A tyrosine on one strand of the target, a retropepsin-like aspartic protease from Actinomycetes, offers a binder both an aromatic face and a hydroxyl group. Near it lie two arginines and a tryptophan. The binder is a 79-residue miniprotein. All structures and binding outcomes here come from computation, and none has been measured.

Target sequence: MTINYICSKHQFSAPPPSGSSGLTNRPWVEVTATVGSKSRRVYCLLDTGADDTMLDLGTATALGIIPAHLPRRVTVRFGGGSGAGSTFGLLPLTQLEFAGTVVHVDVLFGNVALPLLGRSAFLASSGLDIGFDQVQWKHT

Starting binder: KKIKFIDENGNVRVISDDDPKYEYSAQVLAKKLKDGEPIYDNPIVEGNSVEELVKKAEEYAKKRGAKVVAMNVFIKEKR

A model of the two together, with the target as the first chain:
């Protein structure tokens, strides 16, 4: 099955307005996360540079997860910042559904502004071939 | 009211913000402060126009004591 990322992005700035000059075409993947009887749809940015899927605190709340109460926690550092990083709660075997497939993988729940679909999730769906339509980043 | 987006073929389109040929959804970046720290939430809203998406996003954020910081609007032609 081919994954088609979502085209046609407008980023709407809330007050104070920052003039957004760019239309950007990013590889968004619609993901349904399920924990017990609770589910939430979330658009994740496909991130080949992220080892693990990372979901925001609001999504954790919707799934009945309190990340600080999880027994496994991970510190994540973003970019080249000099900060100490952020602590995420790790939930093993989290059910993720995307692109017509279901996987059960570790998910990091923490305070991210942008949900990320990481390598463990999209590589775990054996036989999944991921390409970026109009951006031609695939070189295999 | 006119809006501009990139369609699935990479072409820039200009449409009415309520054109019935299209499906409208958005992922909202909602932010609230707790003890000076930002807390983020990324709900999805759907509607029949971009204006309706904005209203739904603001209603969602208001109910939770948050503000809408940004929206990623997804526009796709109906099949």
């Amino acid at each position: 099955m081919t994954i088609n990322y979502i085209c046609s992005k407008h980023q709407f700035s809330a007050p104070p307005p920052s003039g957004s000059s760019g239309l950007t075409n990013r590889p968004w993947v619609e993901v349904t996360a399920t924990v017990g009887s609770k589910s939430r749809r979330v658009y994740c940015l496909l991130d080949t540079g992220a080892d693990d899927t990372m979901l925001d605190l609001g999504t954790a709340t919707a799934l009945g997860i309190i990340p600080a109460h999880l027994p496994r926690r991970v510190t994540v550092r973003f970019g080249g910042g000099s900060g100490a990083g952020s602590t995420f709660g790790l939930l093993p075997l989290t059910q993720l559904e995307f692109a017509g497939t279901v996987v059960h993988v570790d998910v990091l729940f923490g305070n991210v502004a942008l949900p990320l679909l990481g390598r463990s999730a999209f590589l775990a769906s054996s036989g999944l071939d991921i390409g970026f339509d109009q951006v031609q980043w695939k070189h295999t | 009211k006119k809006i501009k987006f990139i369609d699935e073929n990479g072409n820039v389109r200009v449409i009415s913000d309520d054109d019935p040929k299209y499906e409208y959804s958005a992922q909202v970046l909602a932010k609230k402060l707790k003890d000076g720290e930002p807390i983020y939430d990324n709900p999805i809203v759907e509607g029949n126009s971009v204006e309706e998406l904005v209203k739904k996003a603001e209603e969602y954020a208001k109910k939770r004591g948050a503000k809408v910081v940004a929206m990623n609007v997804f526009i796709k032609e109906k099949r």

The starting design, the initial running best, meets this tyrosine, target Tyr43, with binder Gln27, Ile44 and Phe74. From here on, residues belong to the binder unless marked as the target's.

The first mutant combines I6P and Y40P, and computed binding goes down sharply. Ile6, in the first strand, rests on target Leu23. Tyr40, in the fourth, lies against target Asn111, Val112 and Ala113 and hydrogen-bonds through its backbone to target Gly58 and Asn111. The mutant has no reliable placement. Proline lacks a backbone NH and could disrupt either strand.

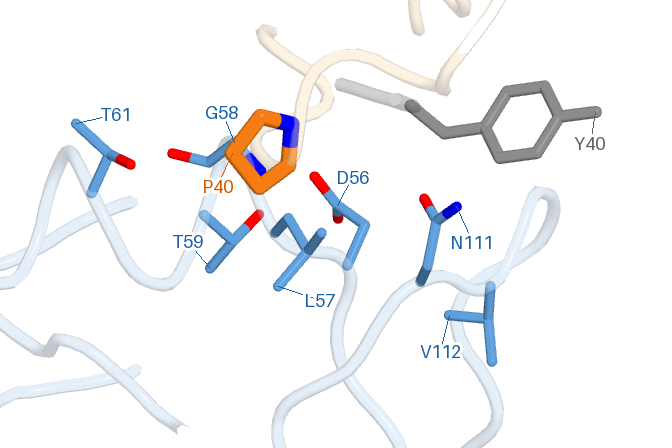
Y40P laid onto the earlier pose near target Gly58 and Asn111, with the old side chain gray, the new one orange and target residues blue. In every panel, a dashed line is a polar contact in that particular model; the text follows the consensus of the predictions, so the two can differ.

With Q27I and Y40T, computed binding also goes far down. Isoleucine cannot reproduce the hydrogen bond from Gln27 to the backbone of target Tyr43, and threonine offers much less surface than Tyr40. Both losses are plausible causes, but the model again settles on no dependable pose to inspect.

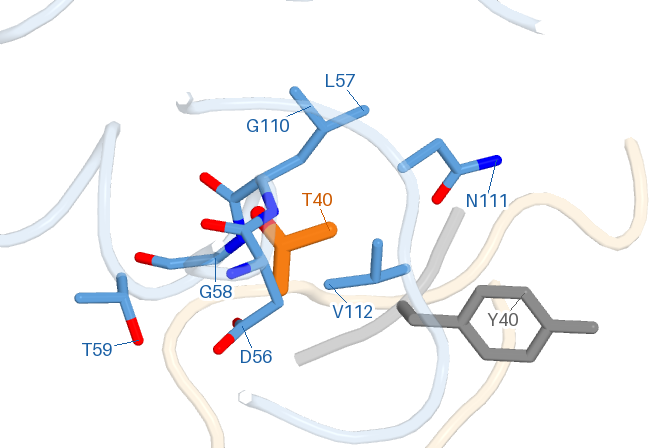
Y40T laid onto the earlier pose near target Gly58, Asn111 and Val112.

E46L with V54L sends computed binding down. Glu46, in the fifth strand, forms a salt bridge with target Arg41, which leucine only brushes. In the helix, Leu54 reaches target Met1 where valine had no lasting contact. The new hydrophobic contact apparently does not repay the lost charge pair.

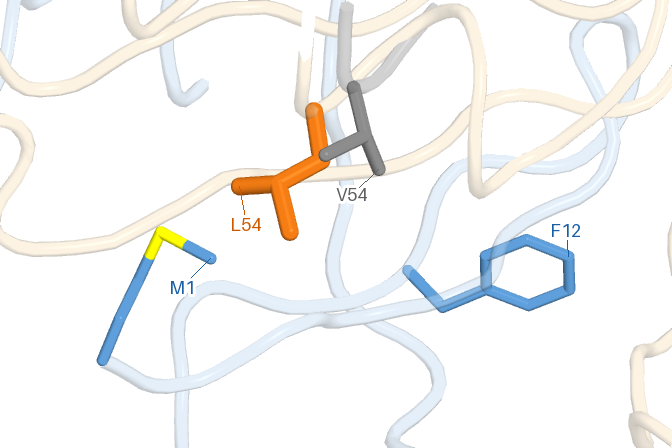
V54L with target Met1 and Phe12.

Computed binding goes down for E8D with D41E. Loop residue Glu8 only grazes target Cys7 and Ser8, and aspartate falls away from them. Asp41 bridges to target Arg40 and sits against target Gly58, whereas Glu41 holds neither. Its neighbours Ile39 and Tyr40 lose contacts too, suggesting that length matters here even when charge is conserved.

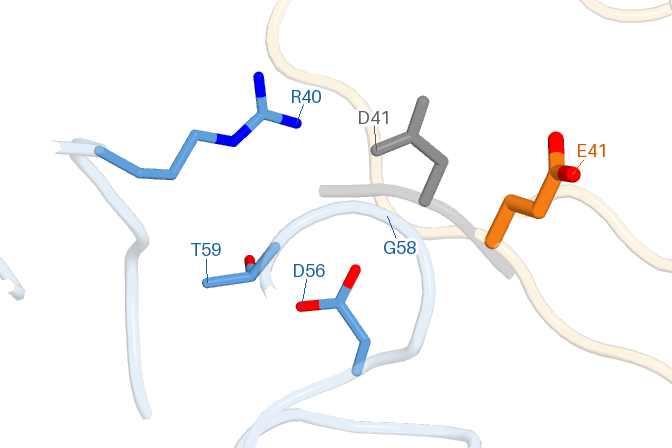
D41E with target Arg40, Asp56 and Gly58.

D41L and E46S together take computed binding down steeply. The salt bridges to target Arg40 and Arg41 both vanish, and Ile39 and Tyr40 loosen as before. Leucine does remove a negative charge from beside target Asp56, but any relief seems outweighed by leaving both arginines without these partners.

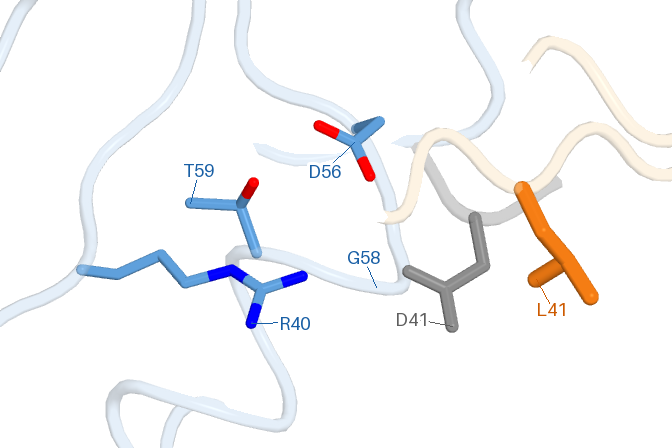
D41L with target Arg40, Asp56 and Gly58.

In the mutant carrying Q27E and V54P, computed binding goes down. Glu27 still lies against target Tyr43 but loses the hydrogen bond to its backbone, probably because a carboxylate cannot donate one as an amide can. Pro54 makes no lasting contact and may strain the helix. The binder shifts, and Lys76 pairs with target Glu30.

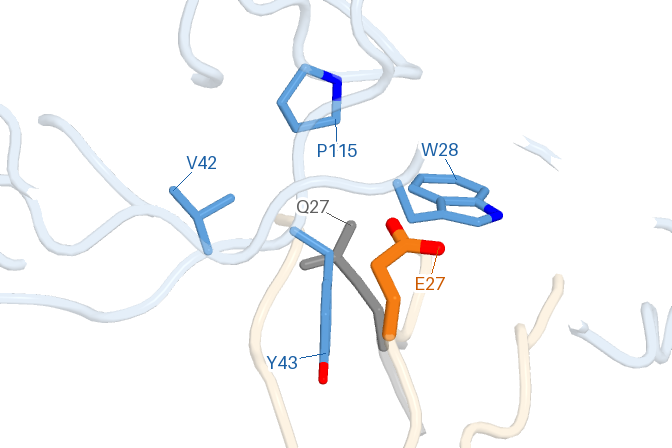
Q27E with target Trp28, Tyr43 and Pro115.

When Q27E is paired with K4R, computed binding goes down a long way. Arg4 leans on target Leu23 just as lysine does, while Glu27 again lacks the hydrogen bond. The repeated loss casts suspicion on Q27E, although the contacts do not explain why this fall is larger.

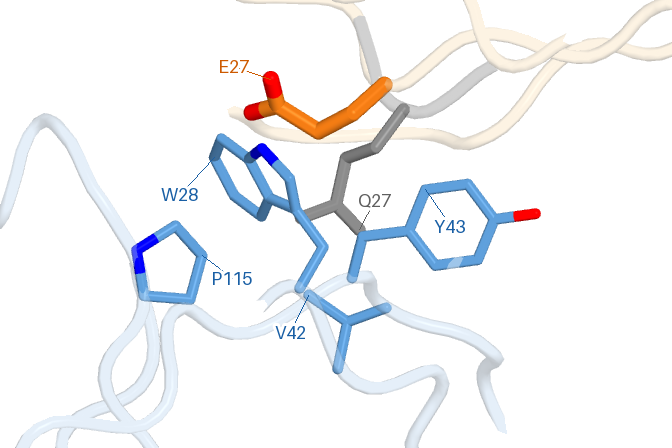
Q27E with target Val42, Tyr43 and Pro115.

A70E and M71I, adjacent in the sixth strand, make computed binding go up. Neither original residue holds the target consistently. Glu70 now forms a salt bridge with target Arg26, and elsewhere Leu29 gains contact with target Leu114. Ile71 remains off the target, though its branched side chain may steady the strand. The credit cannot be divided, and both substitutions enter the running best.

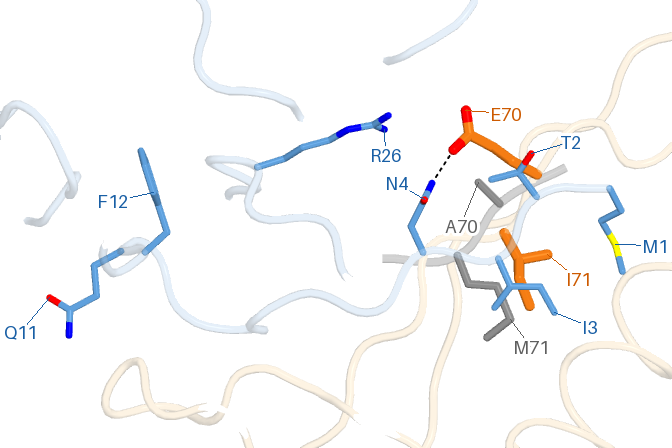
A70E and M71I with target Met1 through Asn4 and Arg26.

For Q27F with I71E, computed binding goes down heavily. Phe27 spreads over target Trp28, Tyr43 and Pro115 but gives up glutamine's hydrogen bond, and Glu71 merely skims target Lys9. Leu29 leaves target Leu114, and Asn72 leaves target Trp28. The larger ring may displace its neighbours, or glutamate may suit the sixth strand poorly.

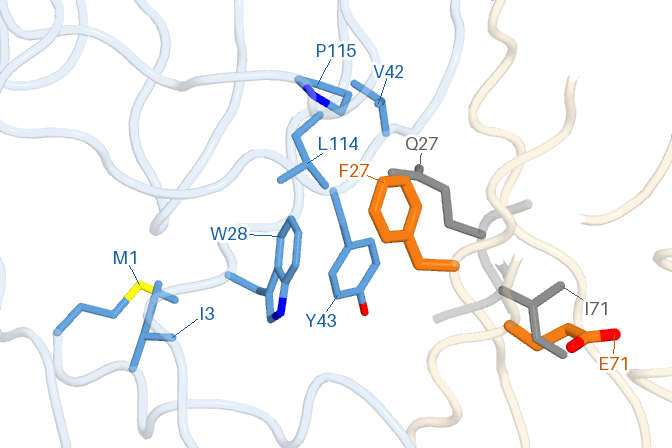
Q27F and I71E with target Met1, Ile3, Trp28, Tyr43 and Pro115.

Computed binding goes up with I6L and S25D. Ile6 touches target Cys7 and Leu23; leucine instead covers target Leu23, Thr24 and Asn25, with a backbone hydrogen bond to that asparagine. Ser25 hardly reaches target Tyr43, but Asp25 rests against it, hydrogen-bonds to it and bridges to target Arg41, despite the like charge of target Glu30 nearby. Phe5 and Ile71 also gain contacts near the target's N-terminus. Either substitution could be responsible, and both are carried into the running best.

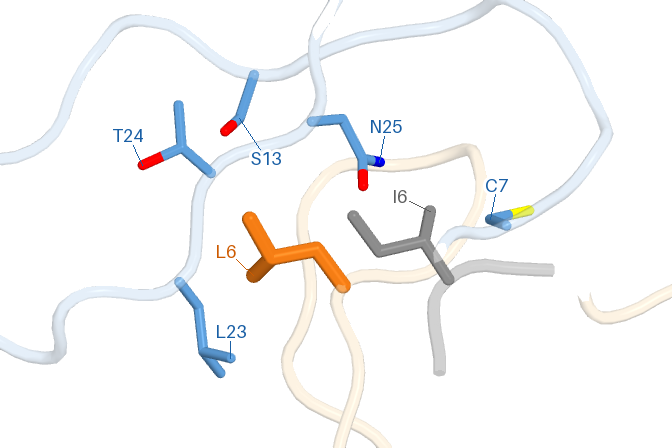
I6L with target Cys7, Leu23, Thr24 and Asn25.

The pair V69T and F74S drives computed binding far down. Thr69 keeps valine's backbone hydrogen bond with target Thr2. Phe74 spans target Ile6, Trp28 and Tyr43, while serine retains only the tyrosine. It adds a hydrogen bond there, but this seems a poor exchange for a ring covering a hydrophobic patch.

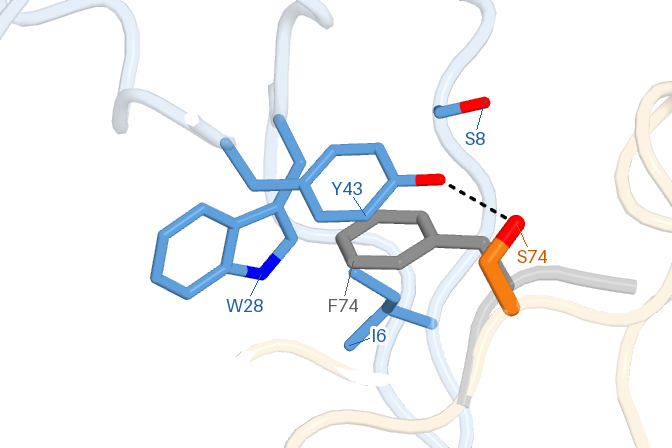
F74S with target Ile6, Trp28 and Tyr43.

With D7N and E8K, computed binding goes down. Asp7 has only faint contacts, which asparagine loses. Glu8 by now forms a salt bridge with target Lys9, and Lys8 makes no lasting contact, as expected if like charges repel. Ile75 also loses its backbone hydrogen bonds to target Ser8.

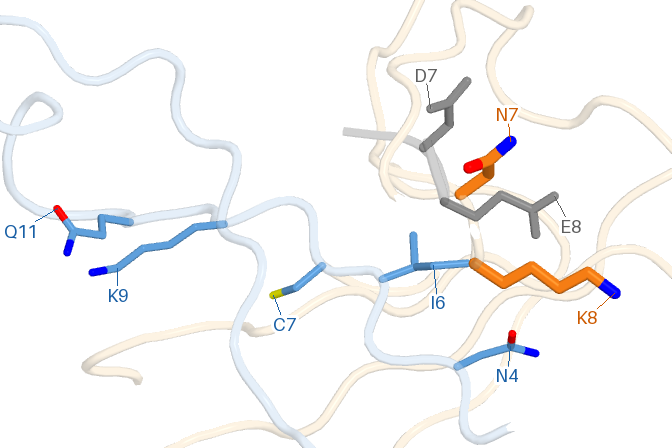
D7N and E8K with target Cys7, Lys9 and Gln11.

V14I with N42V leaves computed binding essentially level, so the running best stays. Position 14 is off the target with either side chain. In the loop, Val42 keeps the backbone hydrogen bond to target Asp56 and still fits against that residue and target Pro115. Asparagine's side-chain bonds to target Asp56 and Ala113 disappear, as do one contact each of Ile39 and Tyr40, while Phe74 gains target Ser8. Compact shape may matter more than polarity at position 42.

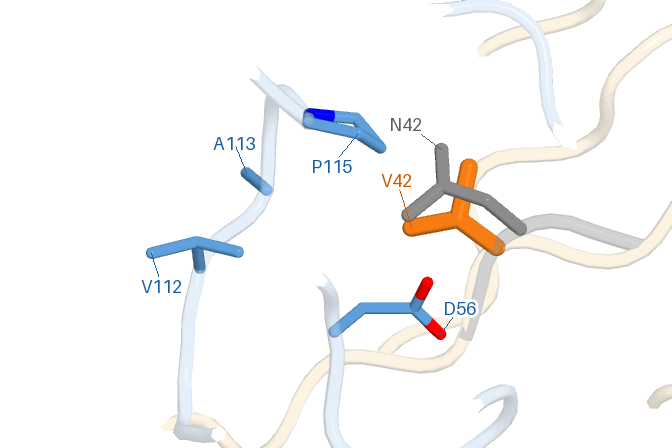
N42V with target Asp56, Ala113 and Pro115.

Introducing K4E and L6W brings computed binding down. Glu4 preserves the contact with target Leu23. Trp6, however, only glances off the loop from target Leu23 to Asn25 and loses leucine's backbone hydrogen bond. The indole is probably too bulky to settle there.

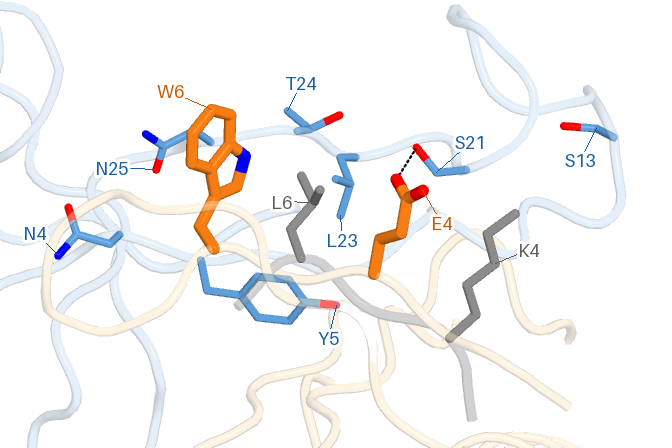
K4E and L6W with target Leu23, Thr24 and Asn25.

Computed binding goes down markedly for L6V with L29F. Val6 reaches only target Leu23, and Lys4 and Val12 both let go of that residue. In the third strand, Phe29 trades leucine's contact with target Ala113 for target Trp28 and Leu114. Valine may be too short for its site and phenylalanine too large.

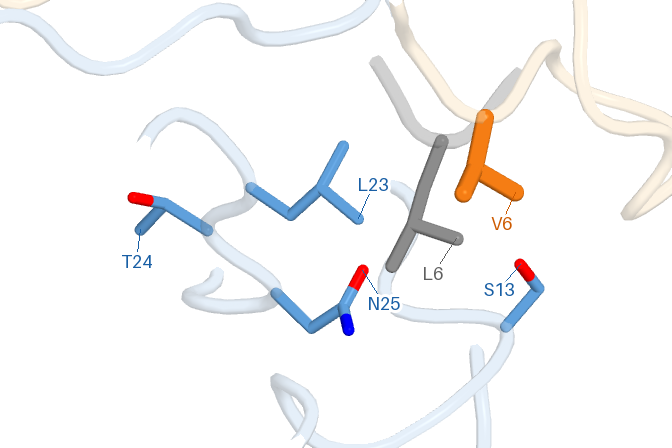
L6V with target Leu23, Thr24 and Asn25.

L29F accompanied by I71Y likewise sends computed binding far down. Phe29 again leaves target Ala113 for target Leu114. Ile71 in the running best lies against target Met1 and Ile3 and pairs its backbone with target Thr2 and Asn4. Tyr71 loses all of this, only grazing target Lys9 and His10, and the binder shifts. Broken strand pairing is a likely contributor.

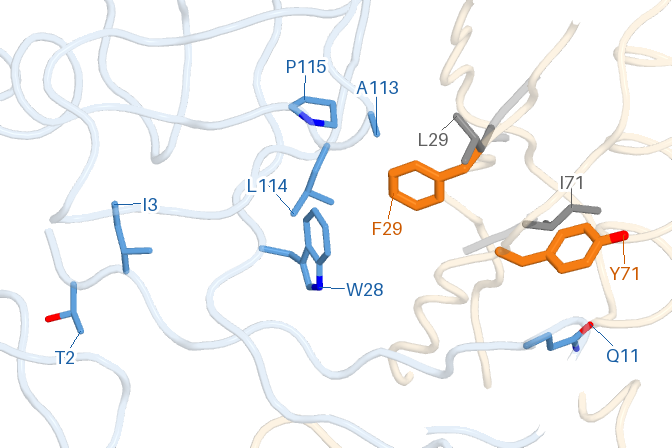
L29F and I71Y with target Thr2, Ile3, Ala113 and Leu114.

The best design overall carries I6L, S25D, A70E and M71I. Its computed binding is far above that of the start, and its interface is modelled with confidence. Its sixth strand pairs with the target's N-terminal stretch, where Glu70 now hydrogen-bonds to target Asn4 instead of bridging to target Arg26.

Final binder: KKIKFLDENGNVRVISDDDPKYEYDAQVLAKKLKDGEPIYDNPIVEGNSVEELVKKAEEYAKKRGAKVVEINVFIKEKR

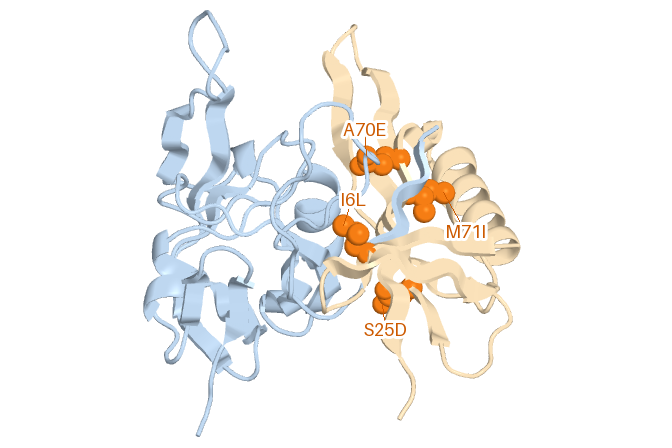
The final complex, with the target pale blue, the binder pale orange and side chains that differ from the start as orange spheres.

Although every substitution is tested with a partner, the predictions favor a consistent pattern. Positions 69 to 75 should form a strand whose backbone pairs with target Thr2 through Ser8, with glutamate at 70, isoleucine at 71 and phenylalanine at 74 over target Ile6, Trp28 and Tyr43. Acids are favored facing the target's positive charges: Asp25 and Glu46 at target Arg41, the short Asp41 at target Arg40, and Glu8 at target Lys9. Position 27 appears to need glutamine's hydrogen-bond donor, position 40 its tyrosine, and positions 6 and 29 the size and shape of leucine, while position 42 tolerates valine. The predictions disfavor proline in the interface strands, removing or reversing the paired charges, shrinking Phe74, and aromatic rings at positions 6, 27, 29 and 71.